A binder for the DUF6883 domain-containing protein from Opitutae faced a mixed chemical problem. At the site in question, acidic and basic side chains surrounded a tryptophan and a proline on a helical surface. Covering such a patch can bury nonpolar area, but it also strips water from charged groups, which then need partners.

Target sequence: MELPSKENCYVDERKVTDYLLNTSQMPAAAKARFFISCGFTLDEWPELARALKAHGQTQCVVGTTESAYGAKYEIEGPLKCPDSRSPVVRSVWQIDKDELAPRLITAYPVLK

Starting antibody Fv, heavy and light chains: VH: EVQLVESGGGLIQPGGSLRLSCAASGLNLTGYLMHWVRQAPGKGLEWVSVLFISGDADYADSVKGRFTISRNNSKNTLYLQMNSLRAEDTAIYYCARISIRENSSWGQGTLVTVSS VL: DIQMTQSPSSVSASVGDRVTITCRASQGSPNEYAWYQQKPGKAPQLLIYAVSKLQSGVPPRFSGSGSGTDFTLTITSLQPEDFASYYCQQHNISGVYTFGGGTKVEIK

Predicted starting complex, target first:
């Protein structure tokens, strides 16, 4: 099962810089510390954005949710990181109503 | 202090090849996204390519299939292999580290002239 | 690639003038815009990132604004050191960058 329109999935700059790599804002701080511990940095934020786009394009859908505002897709699998690890991550994507391209909502590690 | 020094430019005929080098000091290339940007004489800036930390690369449409960005980690040097050169490739070529939180670092540029 | 239309291509101005430069993308992007300054014979320098945030050391007479496809750089009191070329810049997440055609700000 694949993300619909996966070739067009995208990651907003502010989602990465202001949320996923922002260590000073609750509740995102724990997520940011995780990605930083994997070698991602704020100054090179496009590295995380690229890795998450590839995650959405290559890993499997493990859940879907539909609403009046669109559909959400949970993607789960290894994320390639700068420190050479590949921890299992869940990325969440939304295709808004009347839109085609999935946009990243969040991502976080999956504990075993 | 970061220094980026480009070299390898020169005069070449259409259809020829050149390899540009960018020697870095004060910065370990393996930790940063690195770019090539060019500027034709009297013209504006044109982005050419990026090399990600992962080793993935992207290219401007105008150079896809002809240019290849790479690095040698042990020499701390970025490269741009340019094949099938055309007159419109004539430009000063800059290597750069571009950052939104720190000063960007740019080299002085190296001139490539493609002319018969 | 996204096309960036920057206007005007040049402007003649005097010290103390207000200068406004506009940039329009051919399509919207989830990414933010930046502005660069380039003096003759020098490499470009980042002025503004994330549409409106000033780079360290950039004087407050520079400001950026805009949304969607239309973005503006404003210099509120032109100084002698501000006579240069200015470029807007956008990037997408895959790392493809696009610069505007540039605006040369010249002394009148």

Residues are numbered sequentially along each chain, not by an antibody numbering scheme. The structures and binding outcomes described here are all predictions, with no affinity measurements behind them.

In the starting model, the heavy chain's CDR-H2 lay over target Pro46, Glu47 and Arg50, with heavy Asp56 and Asp58 both forming salt bridges to the arginine. Heavy Arg97 paired with target Glu44, while the light chain met the target around Glu13 and Trp45. This design served as the first lead.

## Trial 1: heavy Y32W

The heavy Y32W variant was predicted to lose much of its affinity. Tyr32, in CDR-H1, had rested against target Glu44, but with tryptophan there the complex could not be modelled with confidence. The larger indole may have lacked room, although no reliable structure showed a clash. The starting design remained the current lead.

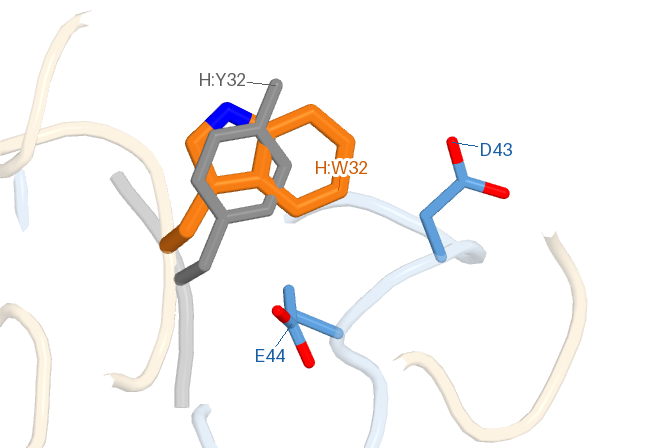
Heavy Y32W near target Asp43 and Glu44, with the old side chain gray, the new one orange and target residues blue, as in all close-ups. In every panel, a dashed line is a polar contact in that particular model; the text goes by what most predictions agree on, which may be fewer bonds.

## Trial 2: heavy S99Y

When heavy S99Y was set against the current lead, its computed binding was far inferior. Ser99, in CDR-H3, had only grazed target Asp43, and the tyrosine variant yielded no dependable binding geometry. A small residue with little contact need not border empty space, and this one may have suited the shape of its loop. The change was dropped.

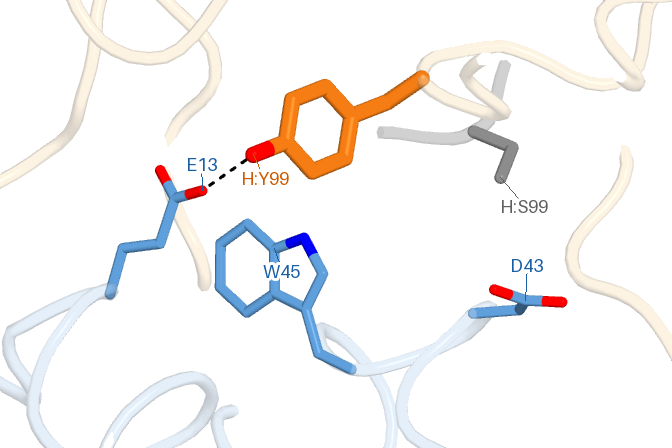
Heavy S99Y with target Glu13, Asp43 and Trp45.

## Trial 3: heavy D56L and light S94Q

The predicted verdict on heavy D56L with light S94Q was improved binding. In CDR-H2, Asp56 gave up its salt bridge to target Arg50, and leucine instead lay against Arg50, Ala54 and Lys80. Arginine and lysine carry hydrocarbon stems beneath their charges, so a leucine could plausibly find nonpolar surface among them. In CDR-L3, the backbone hydrogen bond between Ser94 and target Arg50 disappeared, and glutamine merely brushed target Cys9, Tyr10 and Lys53.

Nearby, heavy Ser54 gained a hydrogen bond to target Glu47 and contact with Lys80. Heavy Leu33 exchanged its backbone hydrogen bond to target Glu44 for packing and lost contact with Pro46, while heavy Tyr32 eased away from Glu44. Neither change was tested alone, so the credit belonged to the pair. Both were carried forward in the new lead.

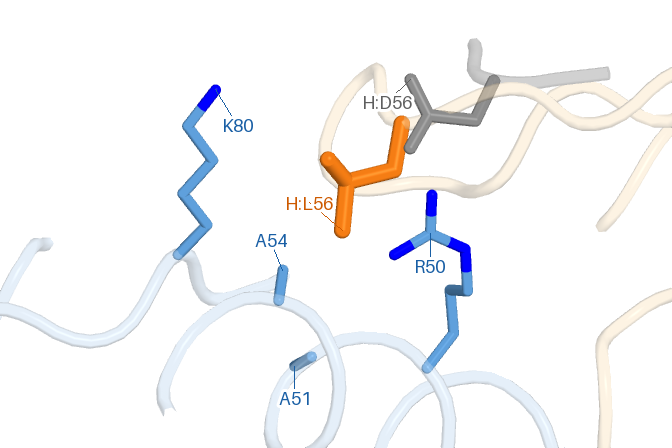
Heavy D56L with target Arg50, Ala51, Ala54 and Lys80.

## Trial 4: heavy I53Y and heavy I100L

The model suggested that heavy I53Y with heavy I100L severely hindered recognition. Ile53, in CDR-H2, had packed against target Glu47 and Pro82. Tyrosine kept the backbone hydrogen bond to Glu47 and the contact with Pro82, and added a hydrogen bond to the proline's backbone, but no longer packed against Glu47. In CDR-H3, Leu100 retained target Trp45 but lost Pro46.

Heavy Leu56 also left target Lys80, and heavy Glu102 came close to the like-charged target Asp43. The extra hydrogen bond apparently could not repay the lost packing and possible repulsion. Neither change was kept.

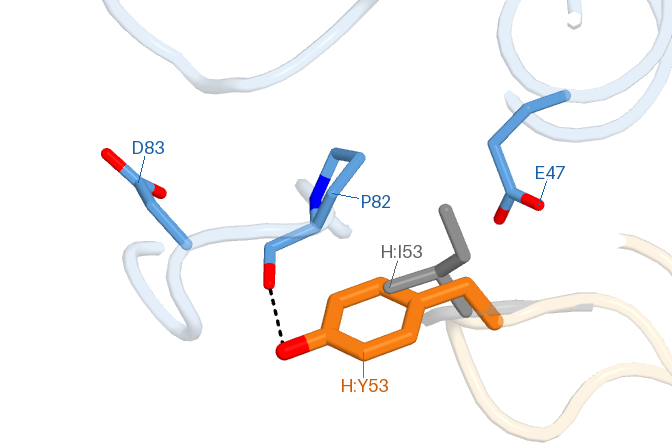
Heavy I53Y with target Glu47, Pro82 and Asp83.

## Trial 5: heavy Y32F

Benchmarked against the current lead, heavy Y32F ranked about equally for predicted binding. Tyrosine and phenylalanine alike made only glancing contact with target Glu44, so the hydroxyl seemed dispensable. Together with the earlier tryptophan result, this suggested that ring size mattered more than polarity at this CDR-H1 position. The lead retained Tyr32.

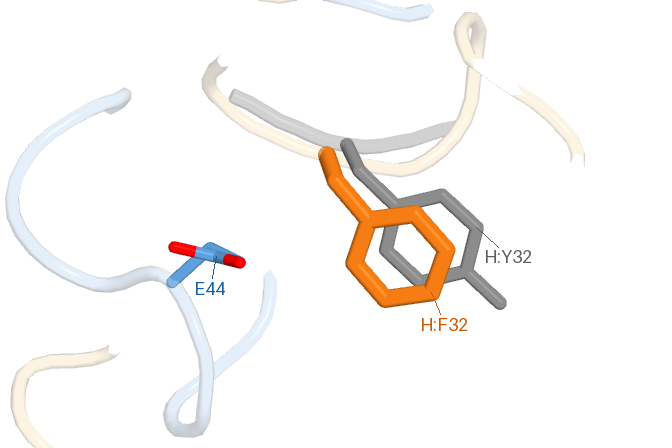
Heavy Y32F beside target Glu44.

## Trial 6: light Y97W

The light Y97W variant was predicted to gain affinity. Tyr97, in CDR-L3, had scarcely reached target Pro46, whereas tryptophan packed against it. Proline rings associate favorably with aromatic faces, and the broader indole probably closed a gap that tyrosine had left. Heavy Ile100 lost its own contact with Pro46, but the exchange was favorable overall. Because this change was made alone, the gain could be assigned to it, and Trp97 joined the current lead.

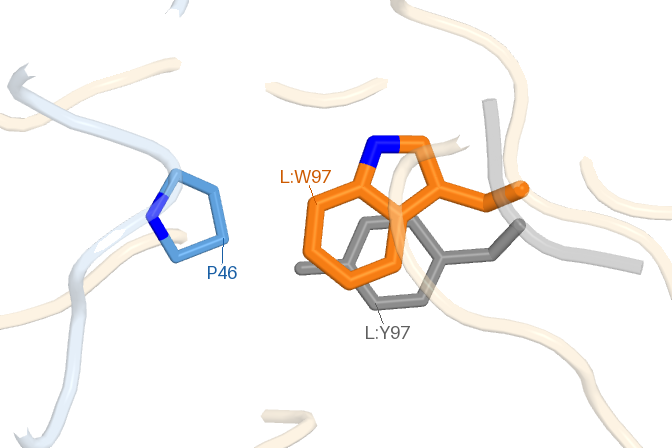
Light Y97W beside target Pro46.

## Trial 7: heavy S54Q and heavy R101S

Set against the current lead, heavy S54Q with heavy R101S proved far inferior in modelled binding. Ser54, in CDR-H2, had hydrogen-bonded to target Glu47 through both backbone and side chain while touching Lys80. Arg101, in CDR-H3, had lain against target Asp43. The variant gave no trustworthy complex. Glutamine may have been too long to reproduce serine's close bonding, and removing a positive charge beside an acidic patch may also have hurt. Both changes were discarded.

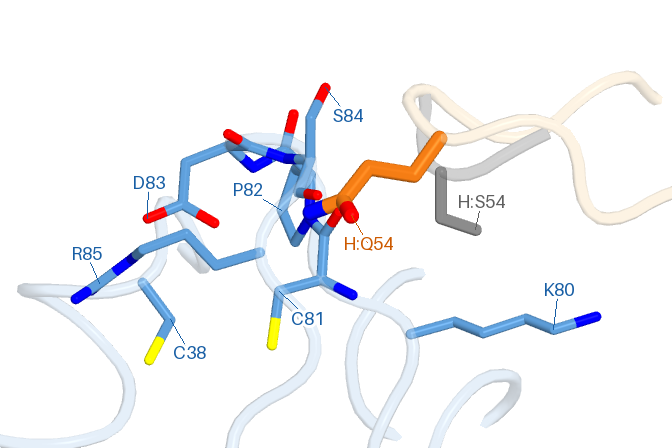
Heavy S54Q, with the variant superimposed on the earlier design's placement, near target Lys80, Cys81, Pro82 and Asp83.

## Trial 8: heavy I100F and light E32Y

For heavy I100F with light E32Y, the computed verdict was steady binding. Ile100 had by now only a marginal contact with target Trp45, and phenylalanine covered both Trp45 and Pro46. Light Glu32, in CDR-L1, had packed against target Glu13 and Trp45, despite sharing the glutamate's charge. Tyrosine removed that charge but kept only a faint contact with Glu13. Gains and losses may have cancelled, or neither position mattered much. The lead was unchanged.

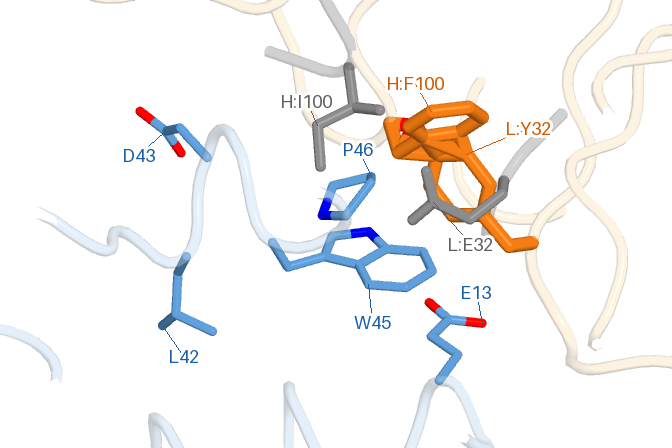
Heavy I100F and light E32Y with target Glu13, Asp43, Trp45 and Pro46.

## Trial 9: heavy F52Y and heavy I98F

According to the model, heavy F52Y with heavy I98F greatly impaired recognition. Phe52, in CDR-H2, had spanned target Pro46, Glu47 and Arg50, and tyrosine kept only the latter two. Heavy residue 98, in CDR-H3, made no consistent target contact before or after.

The binder shifted, parting light Trp97 from target Pro46 and light Glu32 from target Glu13 and Trp45. A hydroxyl may have been unwelcome in the nonpolar cluster around the proline, or Phe98 may have reshaped its loop. Neither change was carried forward.

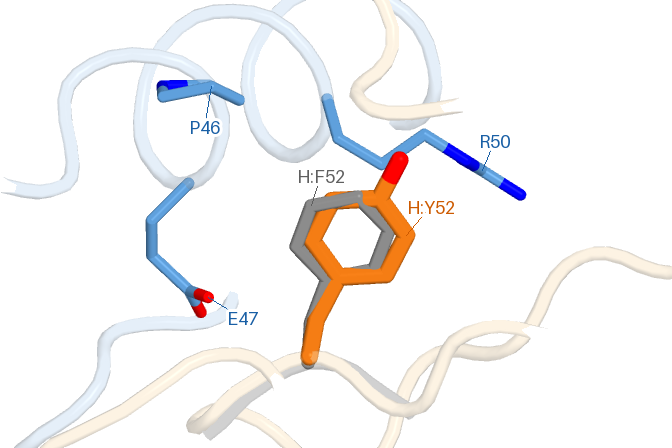
Heavy F52Y with target Pro46, Glu47 and Arg50.

## Trial 10: heavy I100L and light E32D

Heavy I100L with light E32D ranked about level with the current lead for predicted binding. Leu100 packed against target Trp45 and Pro46, more fully than isoleucine had. The shorter light Asp32 lost its packing against target Glu13 and Trp45 yet remained near the negative charge of Glu13, which light Asn31 now contacted. The lead stayed as it was. Tolerance of Leu100 here pointed toward I53Y as the likelier cause of the loss in trial 4, although the backgrounds differed.

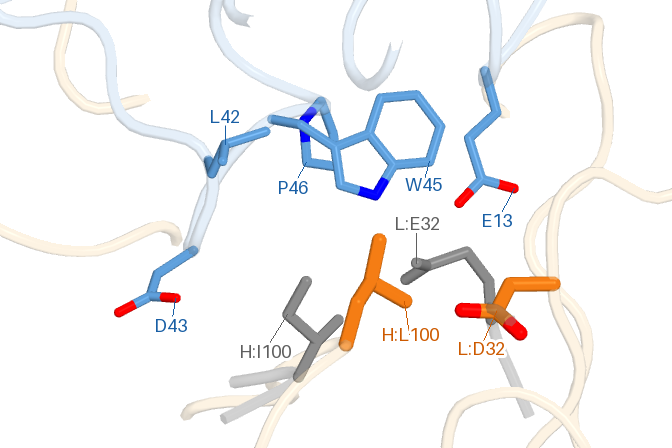
Light E32D and heavy I100L with target Glu13, Asp43, Trp45 and Pro46.

## Trial 11: heavy R97L

The heavy R97L variant suffered a large predicted loss of affinity. Arg97, in CDR-H3, had formed a salt bridge with target Glu44 at the start but made only slight contact with it in the current lead. With leucine, no reliable complex emerged. So small a contact did not explain so large a loss; the arginine may have supported the loop or offset the nearby acidic charge. It was retained.

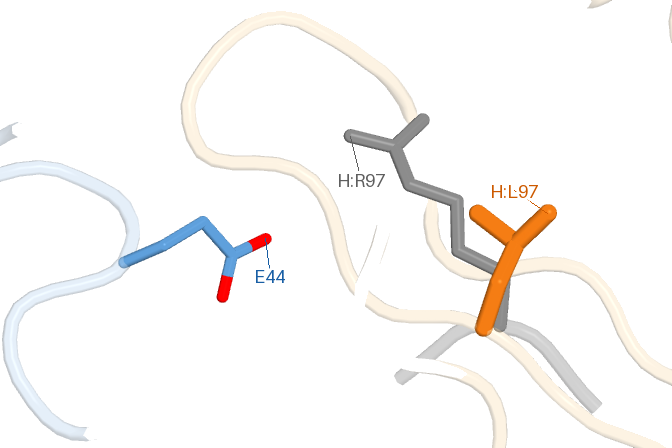
Heavy R97L, with the variant superimposed on the earlier design's placement, beside target Glu44.

## Trial 12: heavy S54D and light N31R

Compared with the current lead, heavy S54D with light N31R was computed to bind far more poorly. Ser54 had been hydrogen-bonded to target Glu47, while light Asn31, in CDR-L1, had only skimmed target Glu13. The variant could not be placed on the target with confidence. Aspartate would have replaced a hydrogen-bond donor with a negative charge beside Glu47, a plausible penalty, though the arginine's share remained unknown. Both changes were set aside.

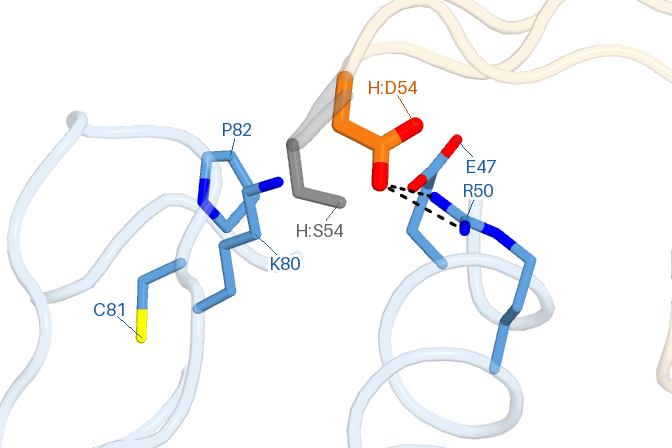
Heavy S54D with target Glu47, Arg50, Lys80 and Pro82.

## Trial 13: heavy D58Y

The predicted verdict on heavy D58Y was sharply worsened binding. Asp58, in CDR-H2, had both packed against target Arg50 and supplied its remaining salt bridge. Tyrosine preserved only the packing. Heavy Leu33 lost its packing with target Glu44 and Glu47, and heavy Ser54 left target Lys80. A restored backbone hydrogen bond from heavy Leu33 to target Glu44 and contact between heavy Arg101 and target Leu42 did not compensate. Once covered, Arg50 apparently needed a countercharge, and Asp58 stayed.

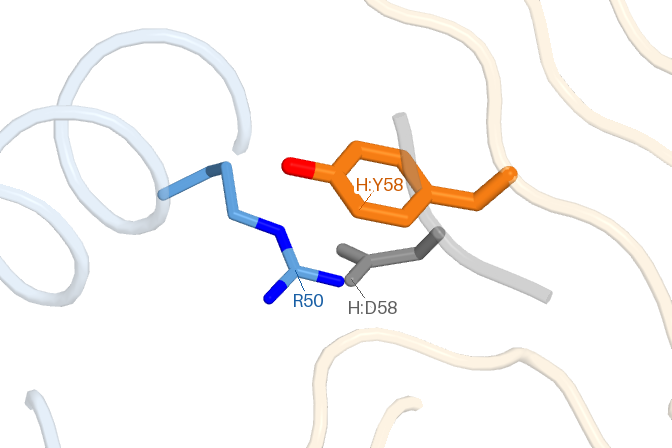
Heavy D58Y beside target Arg50.

## Trial 14: heavy I100Y and light E32D

The model suggested that heavy I100Y with light E32D left recognition essentially unaffected. Tyr100 made firmer contact with target Trp45 than isoleucine had. Light Asp32 also touched Trp45 but no longer approached target Glu13, and heavy Leu33 lost contact with target Glu47. Once again, closer packing on the tryptophan brought no net benefit, even with the like charges separated. The lead was kept.

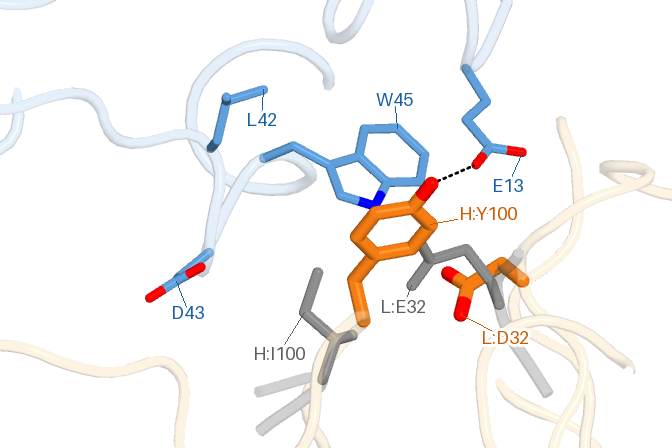
Light E32D and heavy I100Y with target Glu13, Asp43 and Trp45.

## Trial 15: heavy D58N and light P30E

Measured against the current lead in the model, heavy D58N with light P30E ranked far lower for binding. Asn58, similar in size to aspartate but neutral, had no lasting contact with the target. Light Pro30, in CDR-L1, had rested on target Glu13, whereas Glu30 lightly touched target Arg50 in a different binding orientation. Loss of the salt bridge fitted the D58Y result, but a new acid at a position that had faced Glu13 could also have driven the rearrangement. Neither change was adopted.

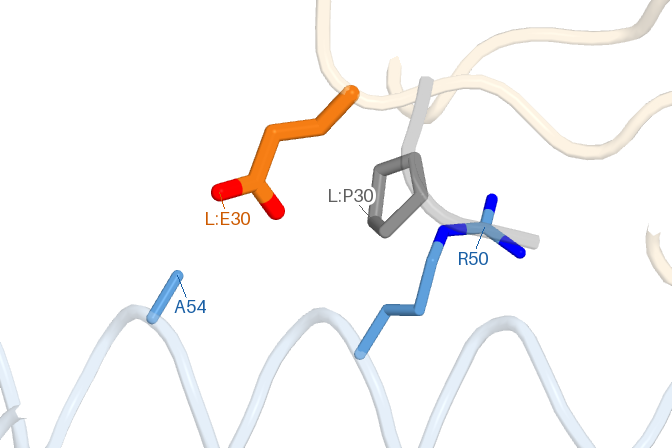
Light P30E, with the earlier binder superimposed on the new placement, near target Arg50 and Ala54.

## The resulting design

The best design was the lead from trial 6, carrying heavy D56L, light S94Q and light Y97W. Its predicted binding was far better than that of the starting design, and its interface was modelled with confidence.

Final sequence: VH: EVQLVESGGGLIQPGGSLRLSCAASGLNLTGYLMHWVRQAPGKGLEWVSVLFISGLADYADSVKGRFTISRNNSKNTLYLQMNSLRAEDTAIYYCARISIRENSSWGQGTLVTVSS VL: DIQMTQSPSSVSASVGDRVTITCRASQGSPNEYAWYQQKPGKAPQLLIYAVSKLQSGVPPRFSGSGSGTDFTLTITSLQPEDFASYYCQQHNIQGVWTFGGGTKVEIK

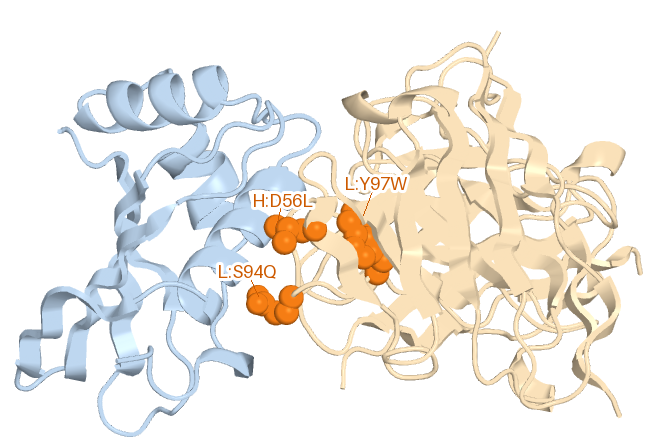
The whole final complex, with the target pale blue, the binder pale orange and side chains differing from the start as orange spheres.

## What the target wanted

The predictions favored an interface centered on target Pro46, Glu47 and Arg50. Pro46 was best served by nonpolar cover from heavy Leu33, heavy Phe52 and the broad ring of light Trp97. Glu47 was held by the backbone of heavy Ile53 and by heavy Ser54, where a small, neutral hydrogen-bond donor appeared to fit. Arg50 seemed to require an acid at heavy 58, while heavy 56 could be a leucine lying across target Arg50 and Lys80, a change tested only alongside light Gln94.

Heavy 100 accepted several large aliphatic or aromatic residues, and light 32 accepted aspartate or tyrosine, without net predicted gain in the pairs tried. The predictions argued against tryptophan at heavy 32, tyrosine at heavy 99, and removing the charge of heavy Arg97 or Asp58. Less certainly, because these changes came in pairs, they also disfavored tyrosine at heavy 52 or 53 and a longer or acidic side chain at heavy 54.